The target is a ubiquitin-like domain-containing protein from Diptera, possibly just one domain of it. Its binding site lies mostly on helices in the second half of the chain, where hydrophobic side chains are interspersed with charged ones.

Target sequence: MQITIKVLKGQDCTLNVLPSSTILDVKKQIESALKIQASNQKLLLLGRPLNNEATVASYPNIKNGTKLNLVVMKPALRDCIHRAFRKYYTEQQSELLTNHFIADFEKRTKELSLDDLERLADNITSA

The starting design is a four-helix minibinder of 87 residues: SLAERSRDFRRMSAQDAEPLLEYFRDTLRARVKKAPSPKVEKLIEAIEEQIEALEEDPESEEVIASAASFIVDLLVQFAEIAEAANQ

Co-folded model of the target and the binder:
Amino acid sequence: MQITIKVLKGQDCTLNVLPSSTILDVKKQIESALKIQASNQKLLLLGRPLNNEATVASYPNIKNGTKLNLVVMKPALRDCIHRAFRKYYTEQQSELLTNHFIADFEKRTKELSLDDLERLADNITSA
Amino acid sequence: SLAERSRDFRRMSAQDAEPLLEYFRDTLRARVKKAPSPKVEKLIEAIEEQIEALEEDPESEEVIASAASFIVDLLVQFAEIAEAANQ
Repeated sequence: MQITIKVLKGQDCTLNVLPSSTILDVKKQIESALKIQASNQKLLLLGRPLNNEATVASYPNIKNGTKLNLVVMKPALRDCIHRAFRKYYTEQQSELLTNHFIADFEKRTKELSLDDLERLADNITSA
Repeated sequence: SLAERSRDFRRMSAQDAEPLLEYFRDTLRARVKKAPSPKVEKLIEAIEEQIEALEEDPESEEVIASAASFIVDLLVQFAEIAEAANQ
């Protein structure tokens, strides 16, 4: 069956899915088409979230031509930093580095005066 | 150090770079809301340009590399200026 994935700030996507497909399988097809990780996808039918482990057939309102709303969840800052470290370090090392990085960044952000921030801005925008 | 760890961000994906840029933008917007600064607003605009470029062409290696380099520069400047302020 053919369904349409409606994206709030992007172009819609049309998919062909089987009644036996899971919602996770649908999210994986969306990931291939739109380059949005399945874990960052929230699919809604009539405002109600769909369960990853359920099949398309388990939702009687999903028929040929049905439109599903996709909400793209932005990864938490912590997850983004952790993934960046995971390219180079083990899981345990990345956990520690992420915790220290966030703590250091938040401390420094609070300690910088407006004049310090203006100097930072000049250095970035003048380059 | 924060500067040394900041360079590990050179190879971020577009999916990770965009939310990090948005975090910086929102953090700086909060500071400017309390005390307006044309210089900091200019930095916010530069961040927004990187975000727009990522949204327009998220698969471009050139666009992704530009955003990652911008993030590294931001983090390094935070570290260096904070160290100077503590002295």

Every statement about binding here rests on a prediction of the interface, so structures and outcomes alike are computed, not measured. Each design makes two changes to the binder and is compared with the parent, the best design so far.

## Positions 31 and 46

Is changing arginine 31 to glycine and alanine 46 to glycine positive, negative or null for affinity? Negative, by prediction, so the parent stays.

In the parent, Arg31 on helix 2 hydrogen-bonds to the backbone of target Thr109 and Leu112 and rests against Leu117. Ala46 on helix 3 only grazes target Thr125. The new design cannot be placed reliably, but glycine may both remove contacts and loosen the helices.

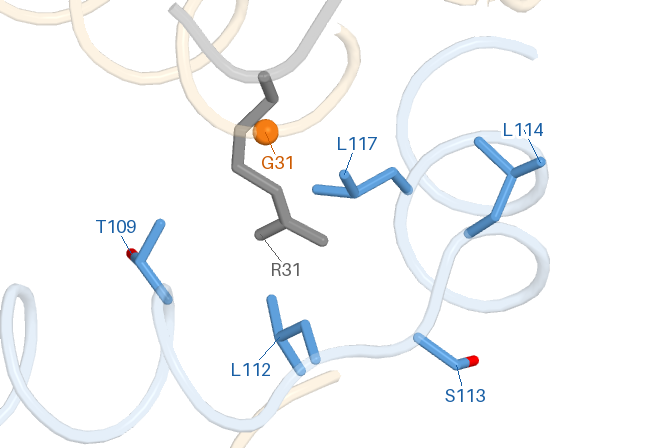
Arginine 31 (gray) to glycine (orange), with target Thr109, Leu112 and Leu117 in blue. The close-ups each come from a single predicted structure, whose polar contacts are dashed; the discussion ignores those that don't recur across predictions.

## Positions 22 and 77

How would glutamate 22 to glycine and glutamine 77 to leucine change the interaction? They likely wouldn't, according to the prediction, and neither is kept.

Position 22 on helix 2 has no lasting target contact either way. On helix 4, Leu77 still meets target Asn123 and Ile124 but gives up Leu120 and the hydrogen bond to Asn123. Binder Leu43 and Leu74 pick up target Leu120, which may compensate.

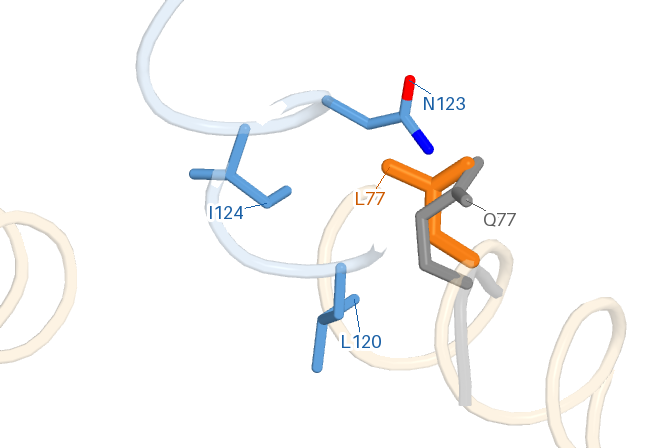
Glutamine 77 to leucine, with target Leu120, Asn123 and Ile124.

## Positions 15 and 16

Do glutamine 15 to alanine and aspartate 16 to glutamate improve on the parent? No, predicted binding is on a par, and the parent remains.

Ala15 on helix 2 loses most of the contact with target Gln37. The longer Glu16 forms salt bridges with both target Arg83 and Lys87, where aspartate reaches only Arg83, but it leaves Cys80. Gains and losses may cancel.

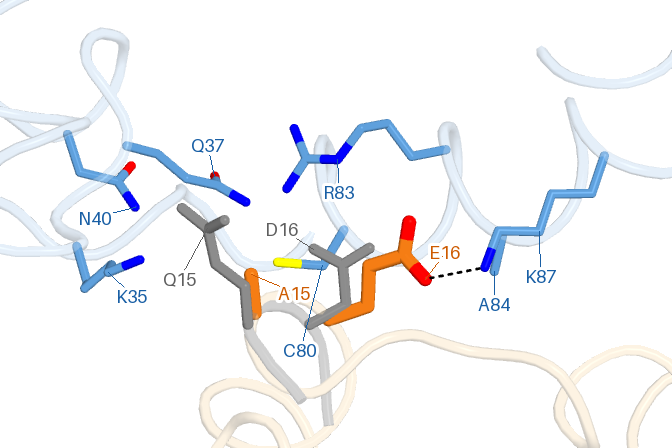
Glutamine 15 to alanine and aspartate 16 to glutamate, with target Gln37, Cys80, Arg83 and Lys87.

## Positions 15 and 83

Would you rate glutamine 15 to tyrosine with glutamate 83 to tryptophan as positive, negative or null? Most likely null for computed affinity, so both are dropped.

Tyr15 trades target Gln37 for a hydrogen bond to Asn40 and contact with Pro75 and Arg83. Trp83 on helix 4, like the glutamate, only brushes target Arg108, so its large ring finds little to cover.

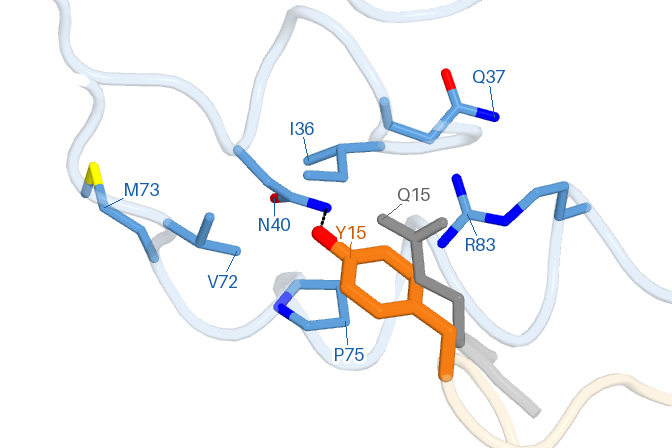
Glutamine 15 to tyrosine, with target Gln37, Asn40, Pro75 and Arg83.

## Positions 16 and 23

What would aspartate 16 to leucine and tyrosine 23 to phenylalanine do to the interaction? Its modelled strength stays about the same, and the parent stands.

Leu16 exchanges the salt bridge to target Arg83 for hydrophobic contact with Ile81 and Ala84, keeping Cys80. Phe23, also on helix 2, lies against target Leu77 and Phe105 just as tyrosine does, suggesting that the ring suffices for this packing.

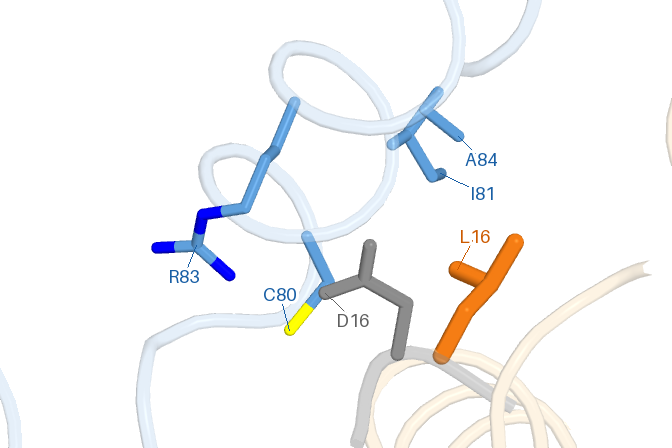
Aspartate 16 to leucine, with target Cys80, Ile81, Arg83 and Ala84.

## Positions 11 and 24

Does the design with arginine 11 to serine and phenylalanine 24 to leucine bind better than the parent? Yes, predicted binding improves greatly, and it becomes the parent.

Ser11 on helix 1 keeps the backbone hydrogen bond to target Lys87 and adds a hydrogen bond to Tyr88. Leu24 on helix 2 meets target Phe105 with less bulk. Elsewhere, binder Met12, Tyr23 and Leu43 gain target Ala84, Glu106 and Leu120, respectively. The smaller side chains may let the helices settle better, though neither change can be credited alone.

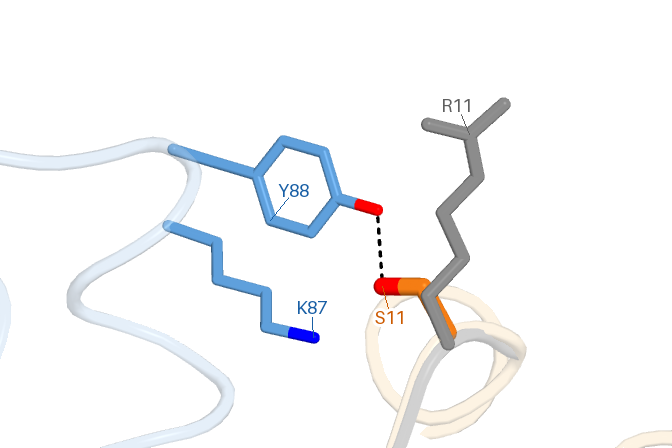
Arginine 11 to serine, with target Lys87 and Tyr88.

## Positions 8 and 15

Are aspartate 8 to proline and glutamine 15 to alanine positive, negative or null together? Null is the prediction, and neither carries forward.

Pro8 on helix 1 keeps target Phe85 and Tyr88 and adds Ala84, but loses aspartate's hydrogen bond to Tyr89. Position 15 only skims the target either way. Binder Met12 lets go of target Ala84, one of several losses that may offset the new packing.

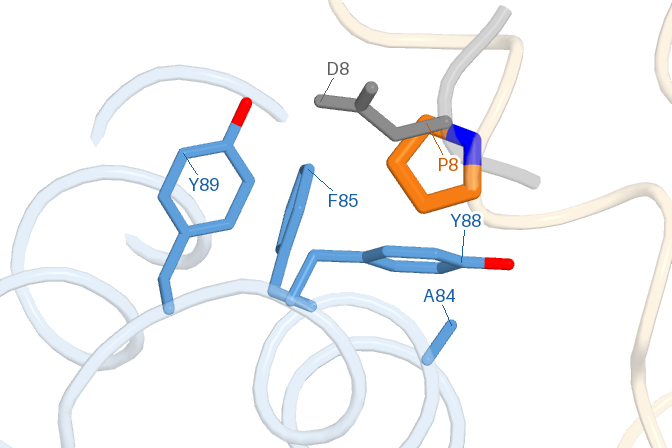
Aspartate 8 to proline, with target Ala84, Phe85, Tyr88 and Tyr89.

## Positions 2 and 8

How would leucine 2 to tyrosine and aspartate 8 to proline affect binding? They are expected to leave it much as it is, so the parent stays.

Tyr2, at the start of helix 1, leaves target Phe101 to hydrogen-bond with Asp104. Pro8 makes the same trade as before, while binder Arg5 loses target Phe85 and Tyr89. The helix seems to rearrange its contacts without net benefit.

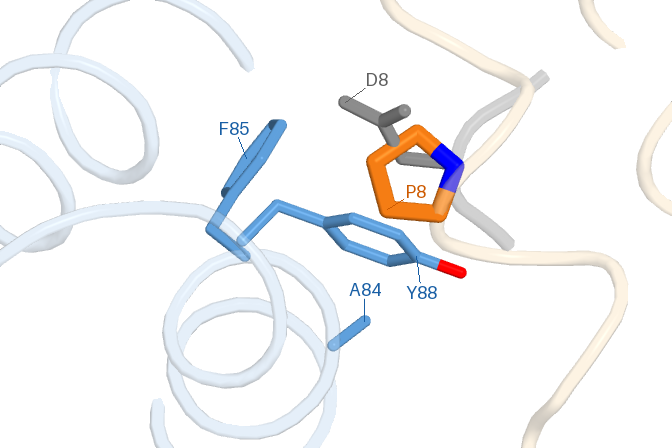
Aspartate 8 to proline, with the old binder laid onto the new pose beside target Ala84, Phe85 and Tyr88.

## Positions 20 and 39

Compared with the parent, do leucine 20 to phenylalanine and lysine 39 to serine improve binding? No, predicted binding declines, and both are dropped.

Phe20 on helix 2 touches target Ile81 as well as Leu77. Ser39 on helix 3 reduces a salt bridge with target Asp122 to a hydrogen bond, and binder Leu43 and Leu74 lose target Leu120. Either the missing charge beside an acidic patch or the added bulk could be responsible.

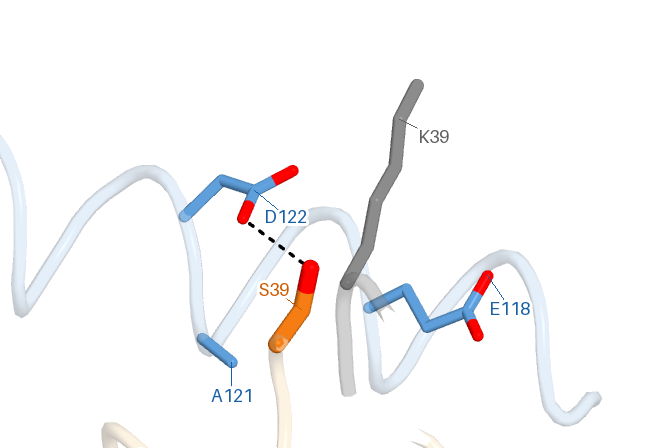
Lysine 39 to serine, with target Glu118, Ala121 and Asp122.

## Positions 16 and 43

Is aspartate 16 to histidine with leucine 43 to tryptophan positive, negative or null for affinity? Strongly negative, by prediction, so the parent remains.

The parent's Asp16 pairs with target Arg83, and its Leu43 on helix 3 nestles among target Leu120, Ala121, Ile124 and Thr125. No trustworthy arrangement emerges for the new complex. Tryptophan plausibly overfills that space, while histidine removes the negative charge.

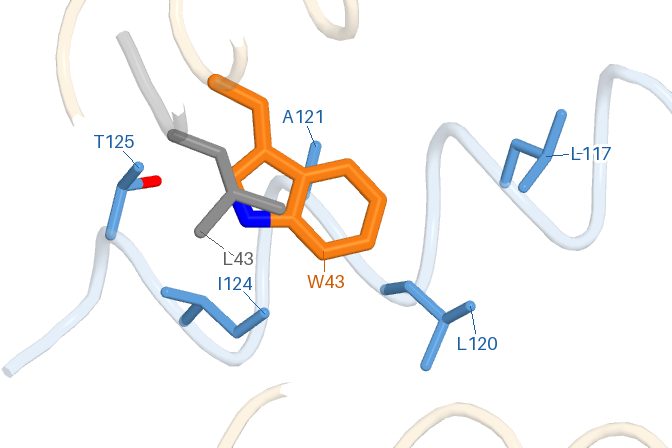
Leucine 43 to tryptophan, with target Leu120, Ala121, Ile124 and Thr125.

## Positions 6 and 8

How would serine 6 to tyrosine and aspartate 8 to proline change the interaction? They are predicted to strengthen it, and this design becomes the parent.

Ser6 on helix 1 hardly reaches target Phe101, whereas Tyr6 lies against it, taking over from binder Leu2. Pro8 again covers target Ala84, Phe85 and Tyr88. Since proline brings no gain in its other pairings, the aromatic contact is the likelier cause, although the two may work together.

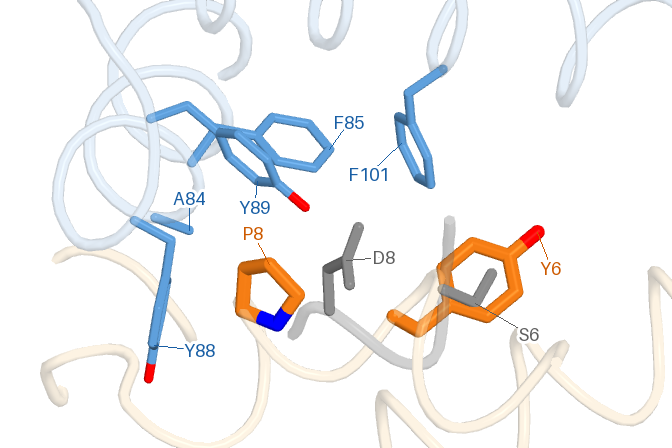
Serine 6 to tyrosine and aspartate 8 to proline, with target Ala84, Phe85, Tyr88 and Phe101.

## Positions 16 and 75

Do aspartate 16 to glutamate and leucine 75 to arginine improve on this parent? No, computed binding falls sharply, and neither is kept.

Glu16 bridges to target Arg83 and Lys87, as it does in an earlier, neutral design. Suspicion therefore falls on helix 4, where Leu75 sits against target Phe101 and Phe105. Arg75 gains a salt bridge to target Asp104 but loses Phe105, and a charge in this aromatic patch is probably costly.

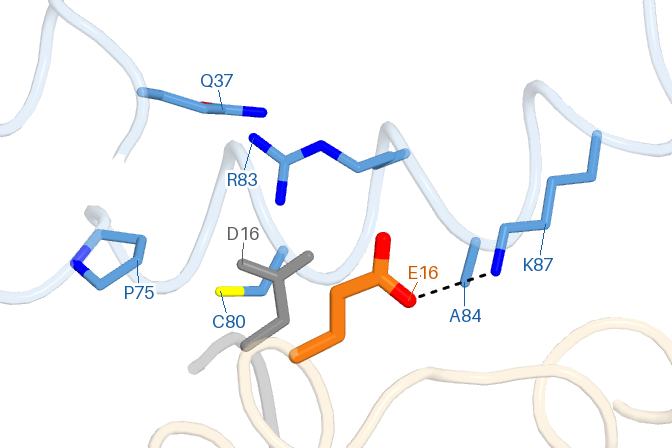
Aspartate 16 to glutamate, with target Cys80, Arg83 and Lys87.

## Positions 27 and 74

Would you call threonine 27 to serine with leucine 74 to phenylalanine positive, negative or null? Most likely null for predicted affinity, so the parent stands.

Lacking threonine's methyl group, Ser27 on helix 2 keeps target Phe105 but loses Thr109. Phe74 on helix 4 holds target Leu120 and swaps Ile124 for Phe105. Shrinking one side chain may offset enlarging the other.

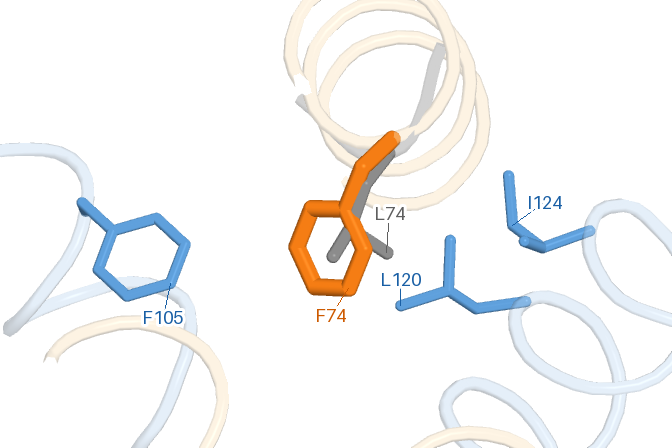
Leucine 74 to phenylalanine, with target Phe105, Leu120 and Ile124.

## Positions 31 and 74

What would arginine 31 to methionine and leucine 74 to phenylalanine do to the interaction? They strengthen it in the model, and both pass into the new parent.

Met31 gives up arginine's hydrogen bonds to the target backbone and lies against target Thr109 and Leu117. Phe74 touches target Leu120, now joined by binder Leu43, while binder Phe78 and Glu83 engage target Arg108. A flexible nonpolar chain may suit this leucine-rich patch, but methionine is not tested without Phe74.

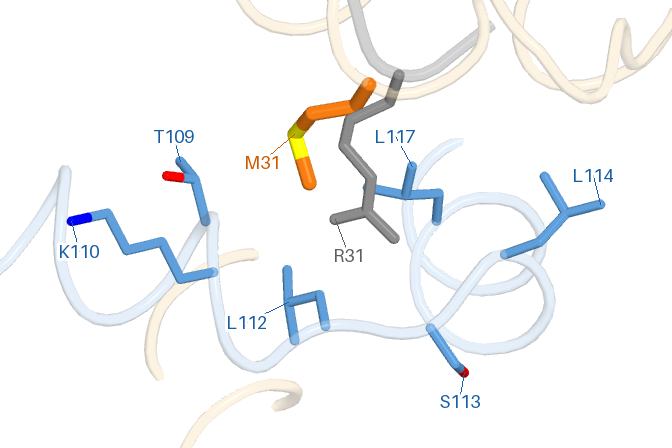
Arginine 31 to methionine, with target Thr109, Leu112 and Leu117.

## Positions 19 and 78

Does binding improve with proline 19 to valine and phenylalanine 78 to histidine? No, it is predicted to decline, and the parent stays.

Val19 on helix 2 keeps target Pro75 and Cys80 and adds Lys74 and Leu77. His78 on helix 4 hydrogen-bonds to target Thr109 but loses phenylalanine's contacts with Leu112 and Leu120. The smaller, more polar ring probably fits this hydrophobic spot less well.

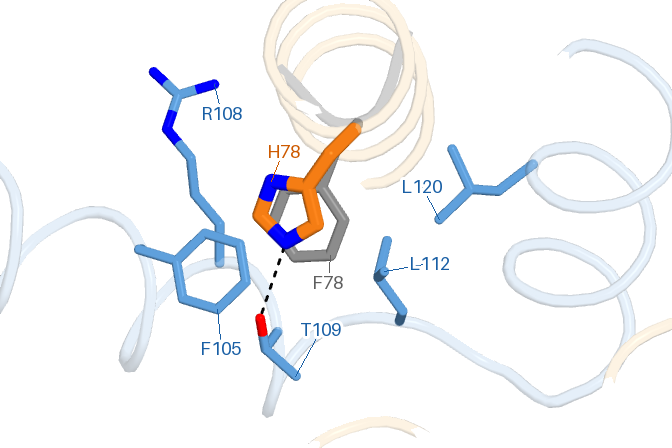
Phenylalanine 78 to histidine, with target Phe105, Thr109, Leu112 and Leu120.

## Positions 27 and 78

Are threonine 27 to arginine and phenylalanine 78 to tyrosine positive, negative or null? Negative for modelled affinity, so both are dropped.

Arg27 leaves target Thr109 and forms a salt bridge with Glu106. Tyr78 keeps most of the ring's packing and hydrogen-bonds to target Thr109 and the Phe105 backbone. These contacts do not explain the decline, though the new bonds may fail to repay the cost of taking polar groups out of water.

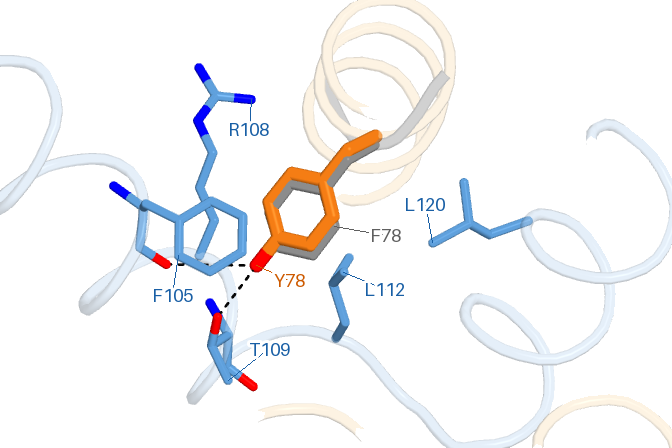
Phenylalanine 78 to tyrosine, with target Phe105, Arg108, Thr109, Leu112 and Leu120.

## Positions 11 and 15

How would serine 11 to threonine and glutamine 15 to alanine alter binding? They likely wouldn't, by prediction, and the parent remains.

Thr11 keeps the backbone hydrogen bond to target Lys87 and restores a bond to Tyr88 that this parent lacks. Position 15 stays at the fringe, and binder Glu83 loses its salt bridge to target Arg108. Either small hydroxyl side chain seems acceptable at position 11.

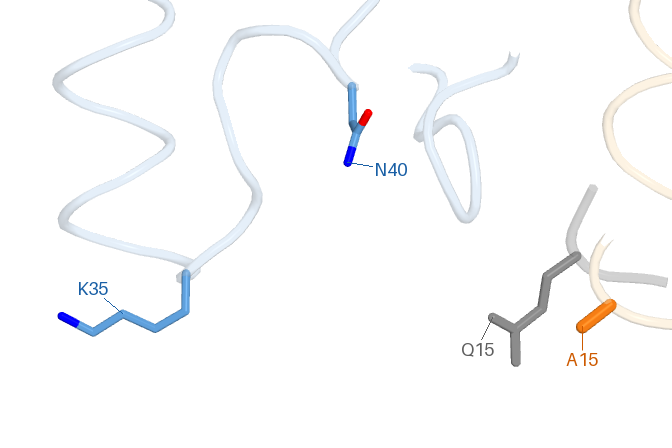
Glutamine 15 to alanine, with target Lys35 and Asn40.

## What this target wants

The best design overall changes serine 6 to tyrosine, aspartate 8 to proline, arginine 11 to serine, phenylalanine 24 to leucine, arginine 31 to methionine and leucine 74 to phenylalanine. It is predicted to bind far better than the start, with a confidently modelled interface.

Final sequence: SLAERYRPFRSMSAQDAEPLLEYLRDTLRAMVKKAPSPKVEKLIEAIEEQIEALEEDPESEEVIASAASFIVDFLVQFAEIAEAANQ

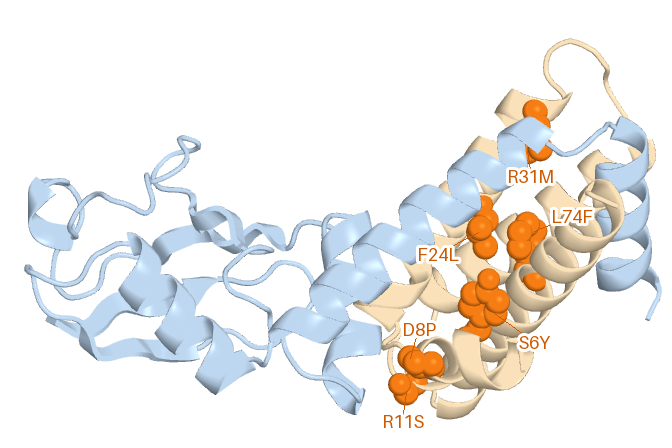
The final complex, with the target pale blue, the binder pale orange and side chains that differ from the start as orange spheres.

The predictions favor a broad hydrophobic face. Binder Tyr6, Pro8 and Phe9 cover the target's aromatic Phe85, Tyr88 and Phe101, with serine or threonine nearby at binder position 11. Binder Tyr23, Leu24, Thr27, Leu75 and Phe78 surround target Phe105. Nonpolar Met31, Val40, Leu43 and Phe74 continue the binder's face along the target helix from Leu117 to Thr125.

Around this face, the favored design matches charges, pairing binder Lys39 with target Asp122 and binder Asp16 with target Arg83. Position 16 also appears to accept glutamate or leucine, and position 15 is permissive.

Because the changes come in pairs, individual blame is an inference. Still, the predictions disfavor designs with glycines at binder positions 31 and 46, tryptophan at 43, arginine at 75, a more polar ring at 78, or extra bulk at 20 combined with loss of the charge at 39. They favor well-fitted nonpolar side chains in the center of the site, even over ones that add a hydrogen bond or salt bridge there.